Q: What chemical problem does this site pose for an antibody?

A: The target is the UblA domain-containing autophagy protein ATG5 from Colletotrichum. The site mixes hydrophobic side chains with exposed backbone and positive charges, so a binder must cover nonpolar surface while satisfying polar groups. All structures and outcomes here are computed, and none comes from an assay.

Q: The target sequence is: MDSIPQTLWDAKVPLHITHPSHPNTPLITSLPRFSYLALLVPRCSAFFRSQVSAFHHEELLLRNLPLGLLVDLYQPSLPWRLTVSDGDSWDISDTFLNCVKEVS

The starting antibody Fv is: VH: QVQLQESGPGLVKPSETLSLTCTVSGFSFSSSLWSWIRQPPGKGLEWIGYIFYQGLTNFHSPLKSRVTISVDTSKNQFSLKLSSVTAADTAVYYCAKADPDSPSSEYGGPNFDYWGQGTLVTVSS VL: DIQMTQSPSSLSASVGDRVTITCRASENIKNNLAWYQQKQGKAPKLLLYAADKLEDGVPSRFSGSGSGTDYTLTISSLQPEDFATYFCQHSFSIPYTFGQGTKLEIK

Structure prediction before any mutation:
């Protein structure tokens, strides 16, 4: 038995995303473990009508790593409650550059 | 072949707890919003609350102190408990599903694309 | 809580008529609006979402429009199977609330 089950490759992480200015307007979605939270930035920006630049677990700024790795590192309760923030110039640059460059 | 089916007592006495179960078939339970919505006879629809996955619940504020929504994934069921019922709680109760990854949720909050048949619960002594 | 008000509460129409139903939200819901059809004795069925997006399998004679607080459902040429009660619902913020319904009758 040498193949990884399809459910492990397609496993999705359930996400509950809020913006601090609109706590009753959650964006609820799921992403595969292979994905990146940064891919949600355009959707979050449109949904919250803001310049979303970052995701937080509690008060911790999340780095641009594969979502599955972030889940394994932080071991959050599921669905994972994330808060977005609008960038100030240094936060936006840091998060965006990490997403675009795929830090190695 | 997605199906949702409500079950539970059709008659509940005042001050007791209304308890309903929704049996789900044809879906993975882990990635959807599971909701209860009620309709008093001859009236409109009232969203009661939802549970996302197994841990996140949100409720209509006037009902919040009386409502529990829970999931039993081993039975593919989610449940509603509404305590301290009165005649005002008489309604047809629907279970419903929203898919957070569907086109509906991509453009906004949850929209309920699958519903059970509904079950009438009467609160009467 | 955001309150949804539908108009009219009921209307009579004939097959082939163009019908419009309006829905007003008590505050801007930014197109987070769905329309449902409910036939007598049955559960609601989703027709439209995001104000103007047609759910799969729904006939193209149904359309939605509007923005902000004011939204409209239009049936361009009424068919016999369209006689039902119609509800709007916002999904902008918790709690999600429904309009009181508009009953569409034959006449």

How are residues identified?

A: Numbering is sequential along each chain, not by an antibody scheme. Binder residues are marked heavy or light; unmarked ones are the target's. Each variant is compared with the parent, the best design so far.

Q: Would heavy S31T/F52H/P100L/D101S be expected to raise or lower binding?

A: Lower it, most likely. In the parent, heavy F52 in CDR-H2 rests against P14, I28 and P79. In CDR-H3, heavy P100 meets I28, while heavy D101 forms a salt bridge with K12 and hydrogen bonds to T29 and S30. Heavy S31 only grazes S30. The variant cannot be placed reliably, and no single substitution can be blamed.

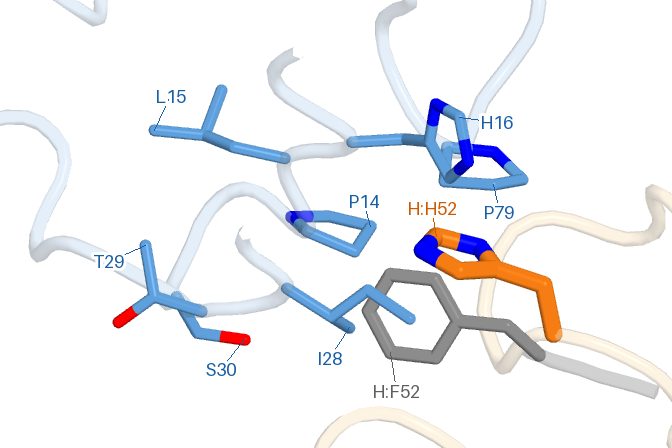
Heavy F52H near P14, I28 and P79, with the variant overlaid on the parent's pose, the old side chain gray, the new one orange and target residues blue. Throughout, dashed lines are the polar contacts of just the one model drawn; the discussion ignores those that don't recur across predictions.

Q: With heavy F52V alone, is the modelled complex more or less stable?

A: Less stable, by prediction, and again the binding geometry is uncertain. Valine is hydrophobic but probably too short to span P14, I28 and P79 as the ring does.

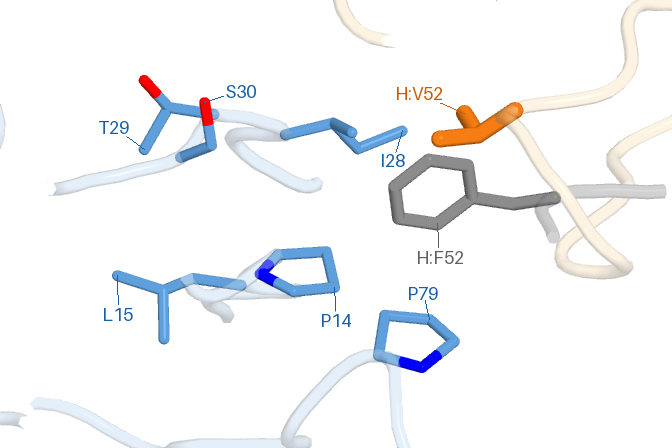
Heavy F52V beside P14, I28 and P79.

Q: Is heavy G55S/G109Q plus light Y96W predicted to improve, impair or maintain binding?

A: It likely improves it, and this variant becomes the parent. Heavy G109 in CDR-H3 only brushes F47, whereas glutamine lies against L27 and F47 and hydrogen-bonds to the backbone of P26 and I28. Heavy S55 comes lightly against L78 and P79, and light W96 gives up tyrosine's faint touch on P26. Elsewhere, heavy G108 gains a backbone bond to R43, and I28 trades heavy Y50 and P100 for heavy P110. The glutamine is a plausible contributor, but this variant does not isolate it.

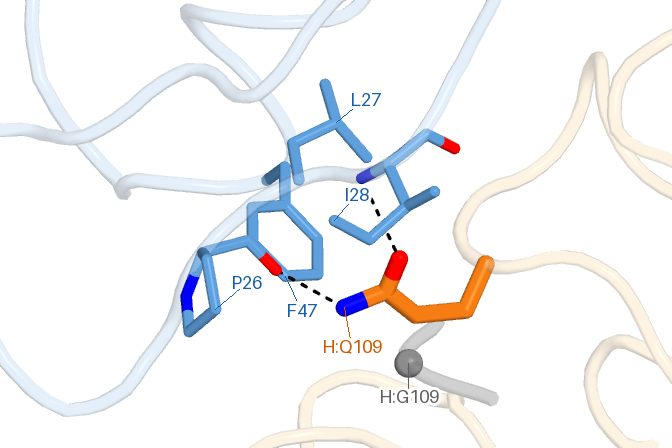
Heavy G109Q with P26, L27, I28 and F47.

Q: Say we put in light K30Q. Gain, loss or no real change?

A: A predicted gain, and it is carried forward. Both side chains lie against R49 from CDR-L1. In the starting design the lysine puts a positive charge near that arginine, so neutral glutamine probably keeps the contact while relieving repulsion.

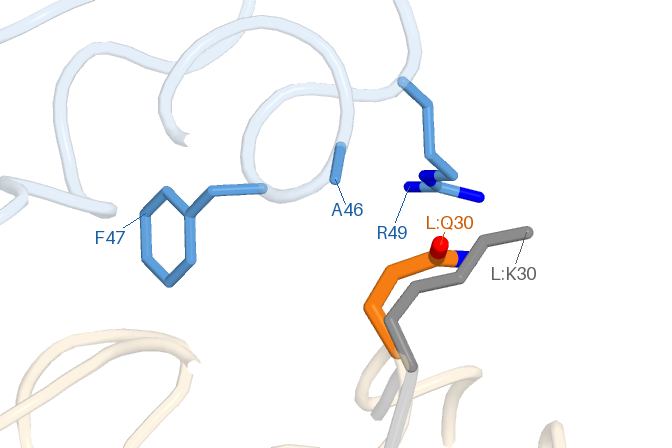
Light K30Q near A46, F47 and R49.

Q: If we make heavy P110L plus light S93Q/I94S, do we lose predicted affinity?

A: Yes, predicted affinity falls sharply. Light I94 in CDR-L3 covers P26 and bonds through its backbone to N24; serine retains only a glancing contact with N24. Heavy L110 fits I28 more loosely than proline, while light Q93 keeps the contact with T25. Heavy Q109 also loses its hold on P26 and L27, suggesting that this whole stretch loosens.

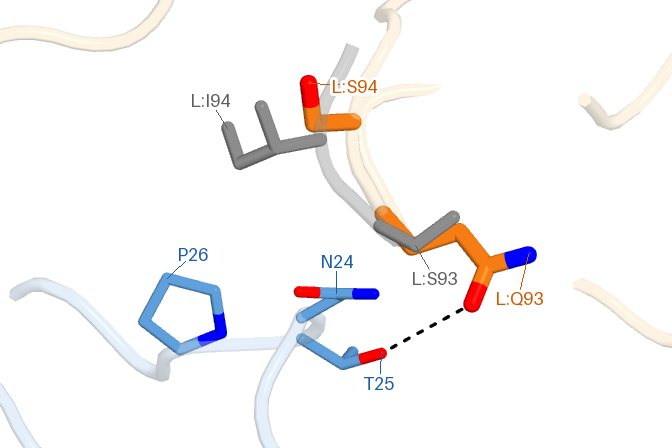
Light S93Q/I94S alongside N24, T25 and P26.

Q: Is light F92Y predicted to raise or lower binding?

A: Raise it, most likely, and it joins the parent. The CDR-L3 ring still sits against T25 and F47, and the added hydroxyl hydrogen-bonds to the F47 backbone. That bond plausibly explains the gain, although heavy Y50 also returns to I28 and light I94 loses a bond to N24.

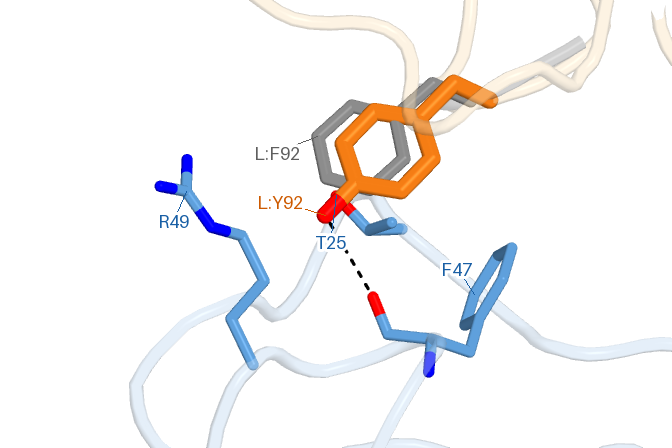
Light F92Y with T25, F47 and R49.

Q: Does heavy S28L/D101W plus light W96V make the computed complex more or less stable?

A: Much less stable in the model. The replaced residues make only faint contacts: heavy S28 with L8, heavy D101 with K12 and S30, and light W96 with I28. Neither leucine nor valine holds onto the target. Heavy W101 presses against S30 and R43, but heavy S105 loses its bond to R43 and heavy S55 its bond to L78. The bulky ring may disturb the fit, though its share is unknown.

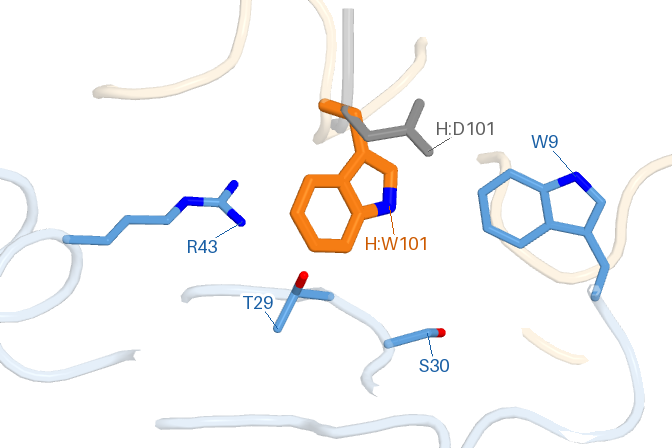
Heavy D101W near S30 and R43, with the parent overlaid on the variant's pose.

Q: Is heavy S28Q/S55D/E106R plus light I94V expected to improve, impair or maintain binding?

A: It likely maintains it, and the parent stays. Light V94 preserves the backbone bond to N24 and the contact with P26. Heavy D55 gives up serine's bond to the L78 backbone, while heavy F52 gains H16. Heavy Q28 is clear of the target, and heavy R106 only skims R43, as glutamate does. Small effects may cancel.

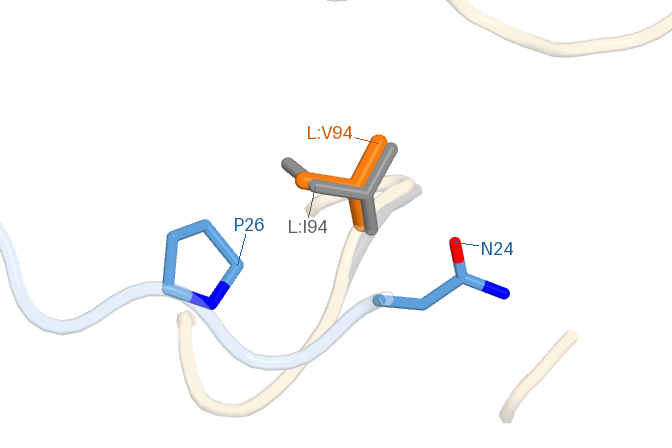
Light I94V beside N24 and P26.

Q: Say we introduce heavy Y50Q/F52G/D101E. Gain, loss or no real change?

A: A large predicted loss, with no dependable placement on the target. Both CDR-H2 rings that meet I28 are gone, which probably matters more than lengthening the weakly engaged heavy D101.

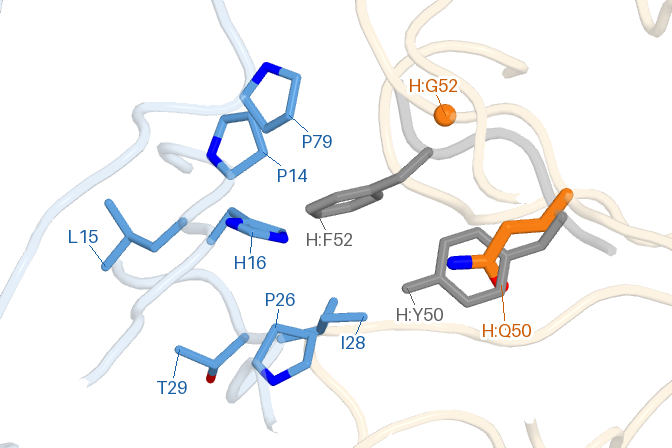
Heavy Y50Q/F52G near P14, I28 and P79, with the variant overlaid on the parent's pose.

Q: If we make heavy G108T, are we expected to lose affinity?

A: No, predicted affinity is kept, though without a gain the parent stays. This CDR-H3 position bonds to R43 through its backbone, which threonine can do as well as glycine. Heavy Q109 slips off L27 at no evident cost.

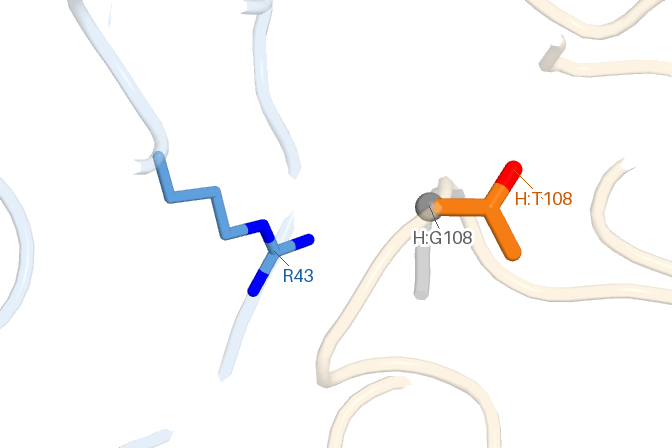
Heavy G108T next to R43.

Q: Would heavy L56K be expected to raise or lower binding?

A: Lower it, most likely. The CDR-H2 leucine nestles against H16, P79 and R81, whereas lysine just grazes R81, and neighbouring heavy S55 loses its bond to L78. Lost nonpolar contact and a positive charge near arginine are both plausible causes.

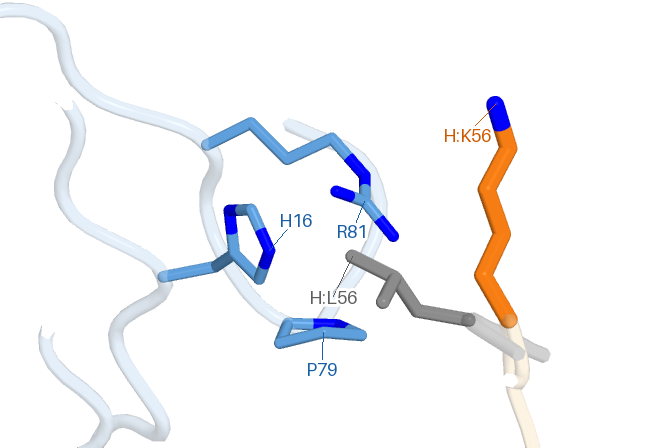
Heavy L56K with H16, P79 and R81.

Q: With heavy S28F/Q109L plus light Y92V, is the modelled complex more or less stable?

A: It is predicted to be far less stable, and the binder shifts on the target. Heavy L109 keeps F47 but has no amide to bond with the backbone of P26 and I28. Light V92 loses tyrosine's ring contact and hydrogen bond with F47, and heavy F28 finds no partner. A new bond from light Q30 to R49 does not compensate.

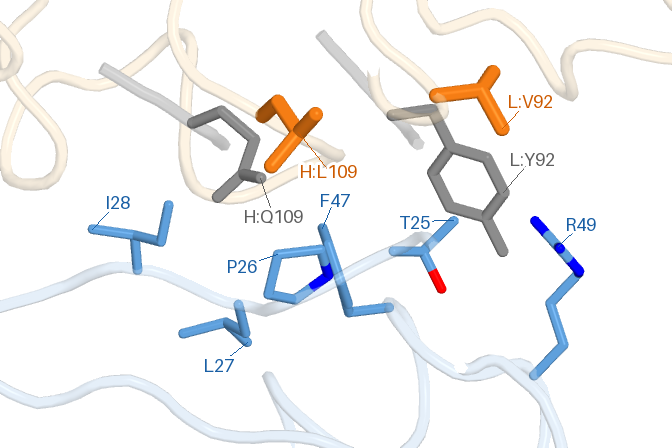
Heavy Q109L and light Y92V around T25, P26, I28 and F47.

Q: In the current parent, is heavy F52V predicted to improve, impair or maintain binding?

A: It likely impairs it severely. Valine keeps I28 but reaches neither P14 nor P79. Heavy Y53 moves from L78 toward I28 and T29, and heavy S55 lets go of L78. The phenylalanine appears both to fill this patch and to hold its neighbours in position.

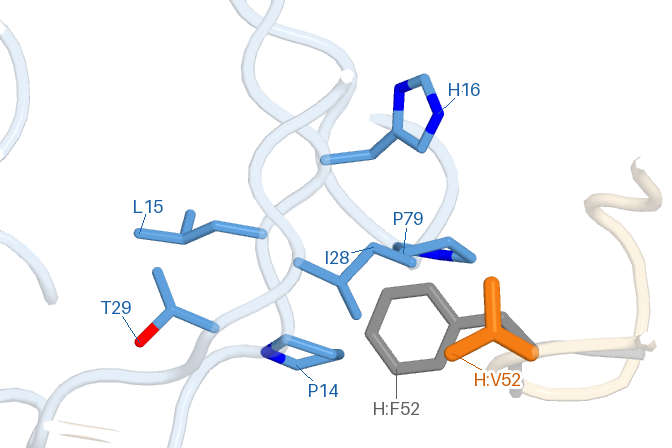
Heavy F52V among P14, H16, I28 and P79.

Q: Say we engineer in heavy S55I/P100R plus light Y92K. Gain, loss or no real change?

A: A steep loss is predicted. Heavy I55 cannot make serine's bond to L78, and light K92 still bonds to the F47 backbone but loses the ring contact. Heavy R100 adds backbone bonds with I28 and T29, where proline simply rests against T29. Those bonds evidently do not rescue the variant, perhaps because it brings more positive charge to an already basic site.

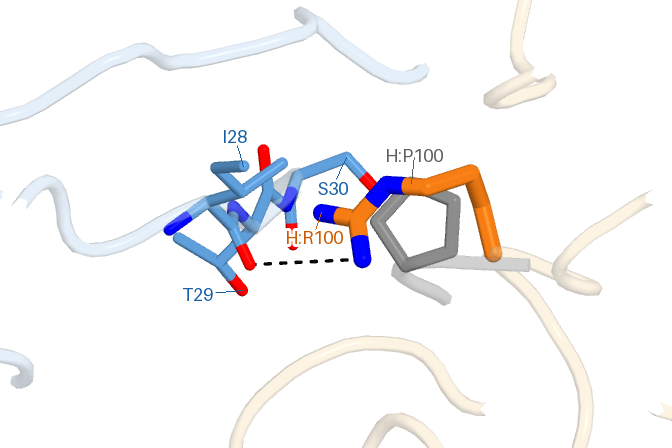
Heavy P100R beside I28, T29 and S30.

Q: If we make heavy Q109I, do we lose computed affinity?

A: Yes, predicted affinity drops a long way. Isoleucine only skirts P26, I28 and F47, losing glutamine's bonds to the target backbone and its snug fit with L27 and F47. This lone substitution suggests that the position needs reach and a polar tip.

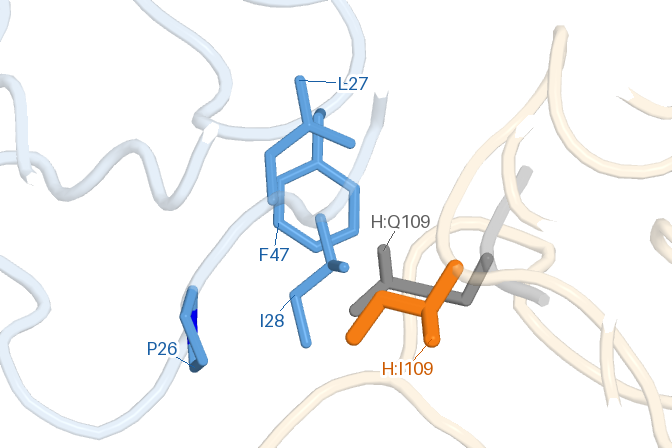
Heavy Q109I with P26, L27, I28 and F47.

Q: Is heavy G26I/P100L/P103E/G108T predicted to raise or lower binding?

A: Raise it, most likely, and this variant becomes the parent. Heavy L100 covers I28 as well as T29 and bonds through its backbone to S30. Heavy E103 edges toward K12, and the backbones of heavy D101 and S102 now bond to that lysine. Heavy T108 keeps the bond to R43, while heavy I26 stays off the target. Removing the prolines may let CDR-H3 settle better, but credit cannot be assigned, and heavy P100L also appears in the first variant, which fares worse.

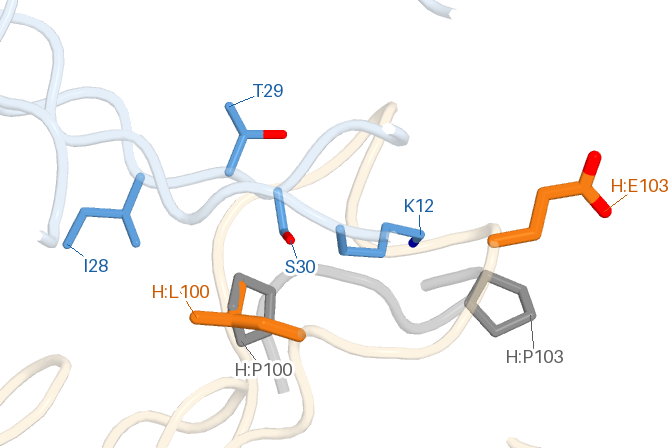
Heavy P100L/P103E near K12, I28, T29 and S30.

Q: Does heavy L33A/Y53F/S105T plus light I94V make the computed complex more or less stable?

A: Considerably less stable, by prediction. Heavy A33 in CDR-H1 hardly reaches I28, which leucine covers, and heavy T105 loses serine's backbone bond to T29. Heavy F53 keeps P14, L78 and P79, and light V94 keeps N24 and P26. Heavy D101 swaps its backbone bond to K12 for a salt bridge. The changes at heavy 33 and 105 are the likelier causes, though neither is isolated.

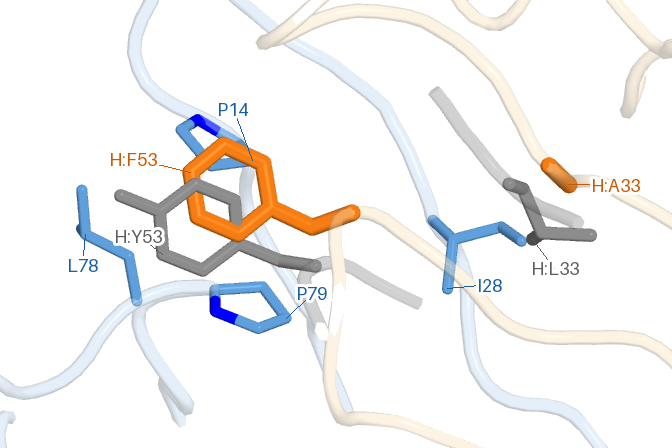
Heavy L33A/Y53F with P14, I28, L78 and P79.

Q: Which design is best overall?

A: The one carrying heavy G26I/G55S/P100L/P103E/G108T/G109Q and light K30Q/F92Y/Y96W. It is predicted to bind far better than the start, with a confidently modelled interface.

Its sequence is: VH: QVQLQESGPGLVKPSETLSLTCTVSIFSFSSSLWSWIRQPPGKGLEWIGYIFYQSLTNFHSPLKSRVTISVDTSKNQFSLKLSSVTAADTAVYYCAKADLDSESSEYTQPNFDYWGQGTLVTVSS VL: DIQMTQSPSSLSASVGDRVTITCRASENIQNNLAWYQQKQGKAPKLLLYAADKLEDGVPSRFSGSGSGTDYTLTISSLQPEDFATYFCQHSYSIPWTFGQGTKLEIK

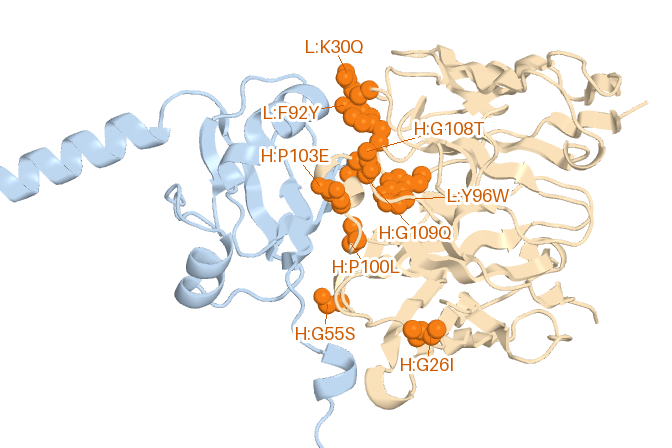
The whole final complex, with the target pale blue, the binder pale orange and side chains that differ from the start as orange spheres.

Q: What does this target want from a binder?

A: The predictions favor nonpolar cover for P14, I28 and P79, together with hydrogen bonds to the target's backbone. Single substitutions give the clearest support for phenylalanine at heavy 52, leucine at heavy 56, glutamine at heavy 109, tyrosine at light 92 and neutral glutamine at light 30.

Combined variants suggest, less firmly, leucine at heavy 33 and 100, isoleucine or valine at light 94, and a CDR-H3 backbone able to bond with K12, S30 and R43. Heavy 108 accepts glycine or threonine.

The predictions disfavor shrinking the side chains around I28, replacing the heavy 109 amide with a purely hydrophobic group, and placing lysine beside R49 or R81.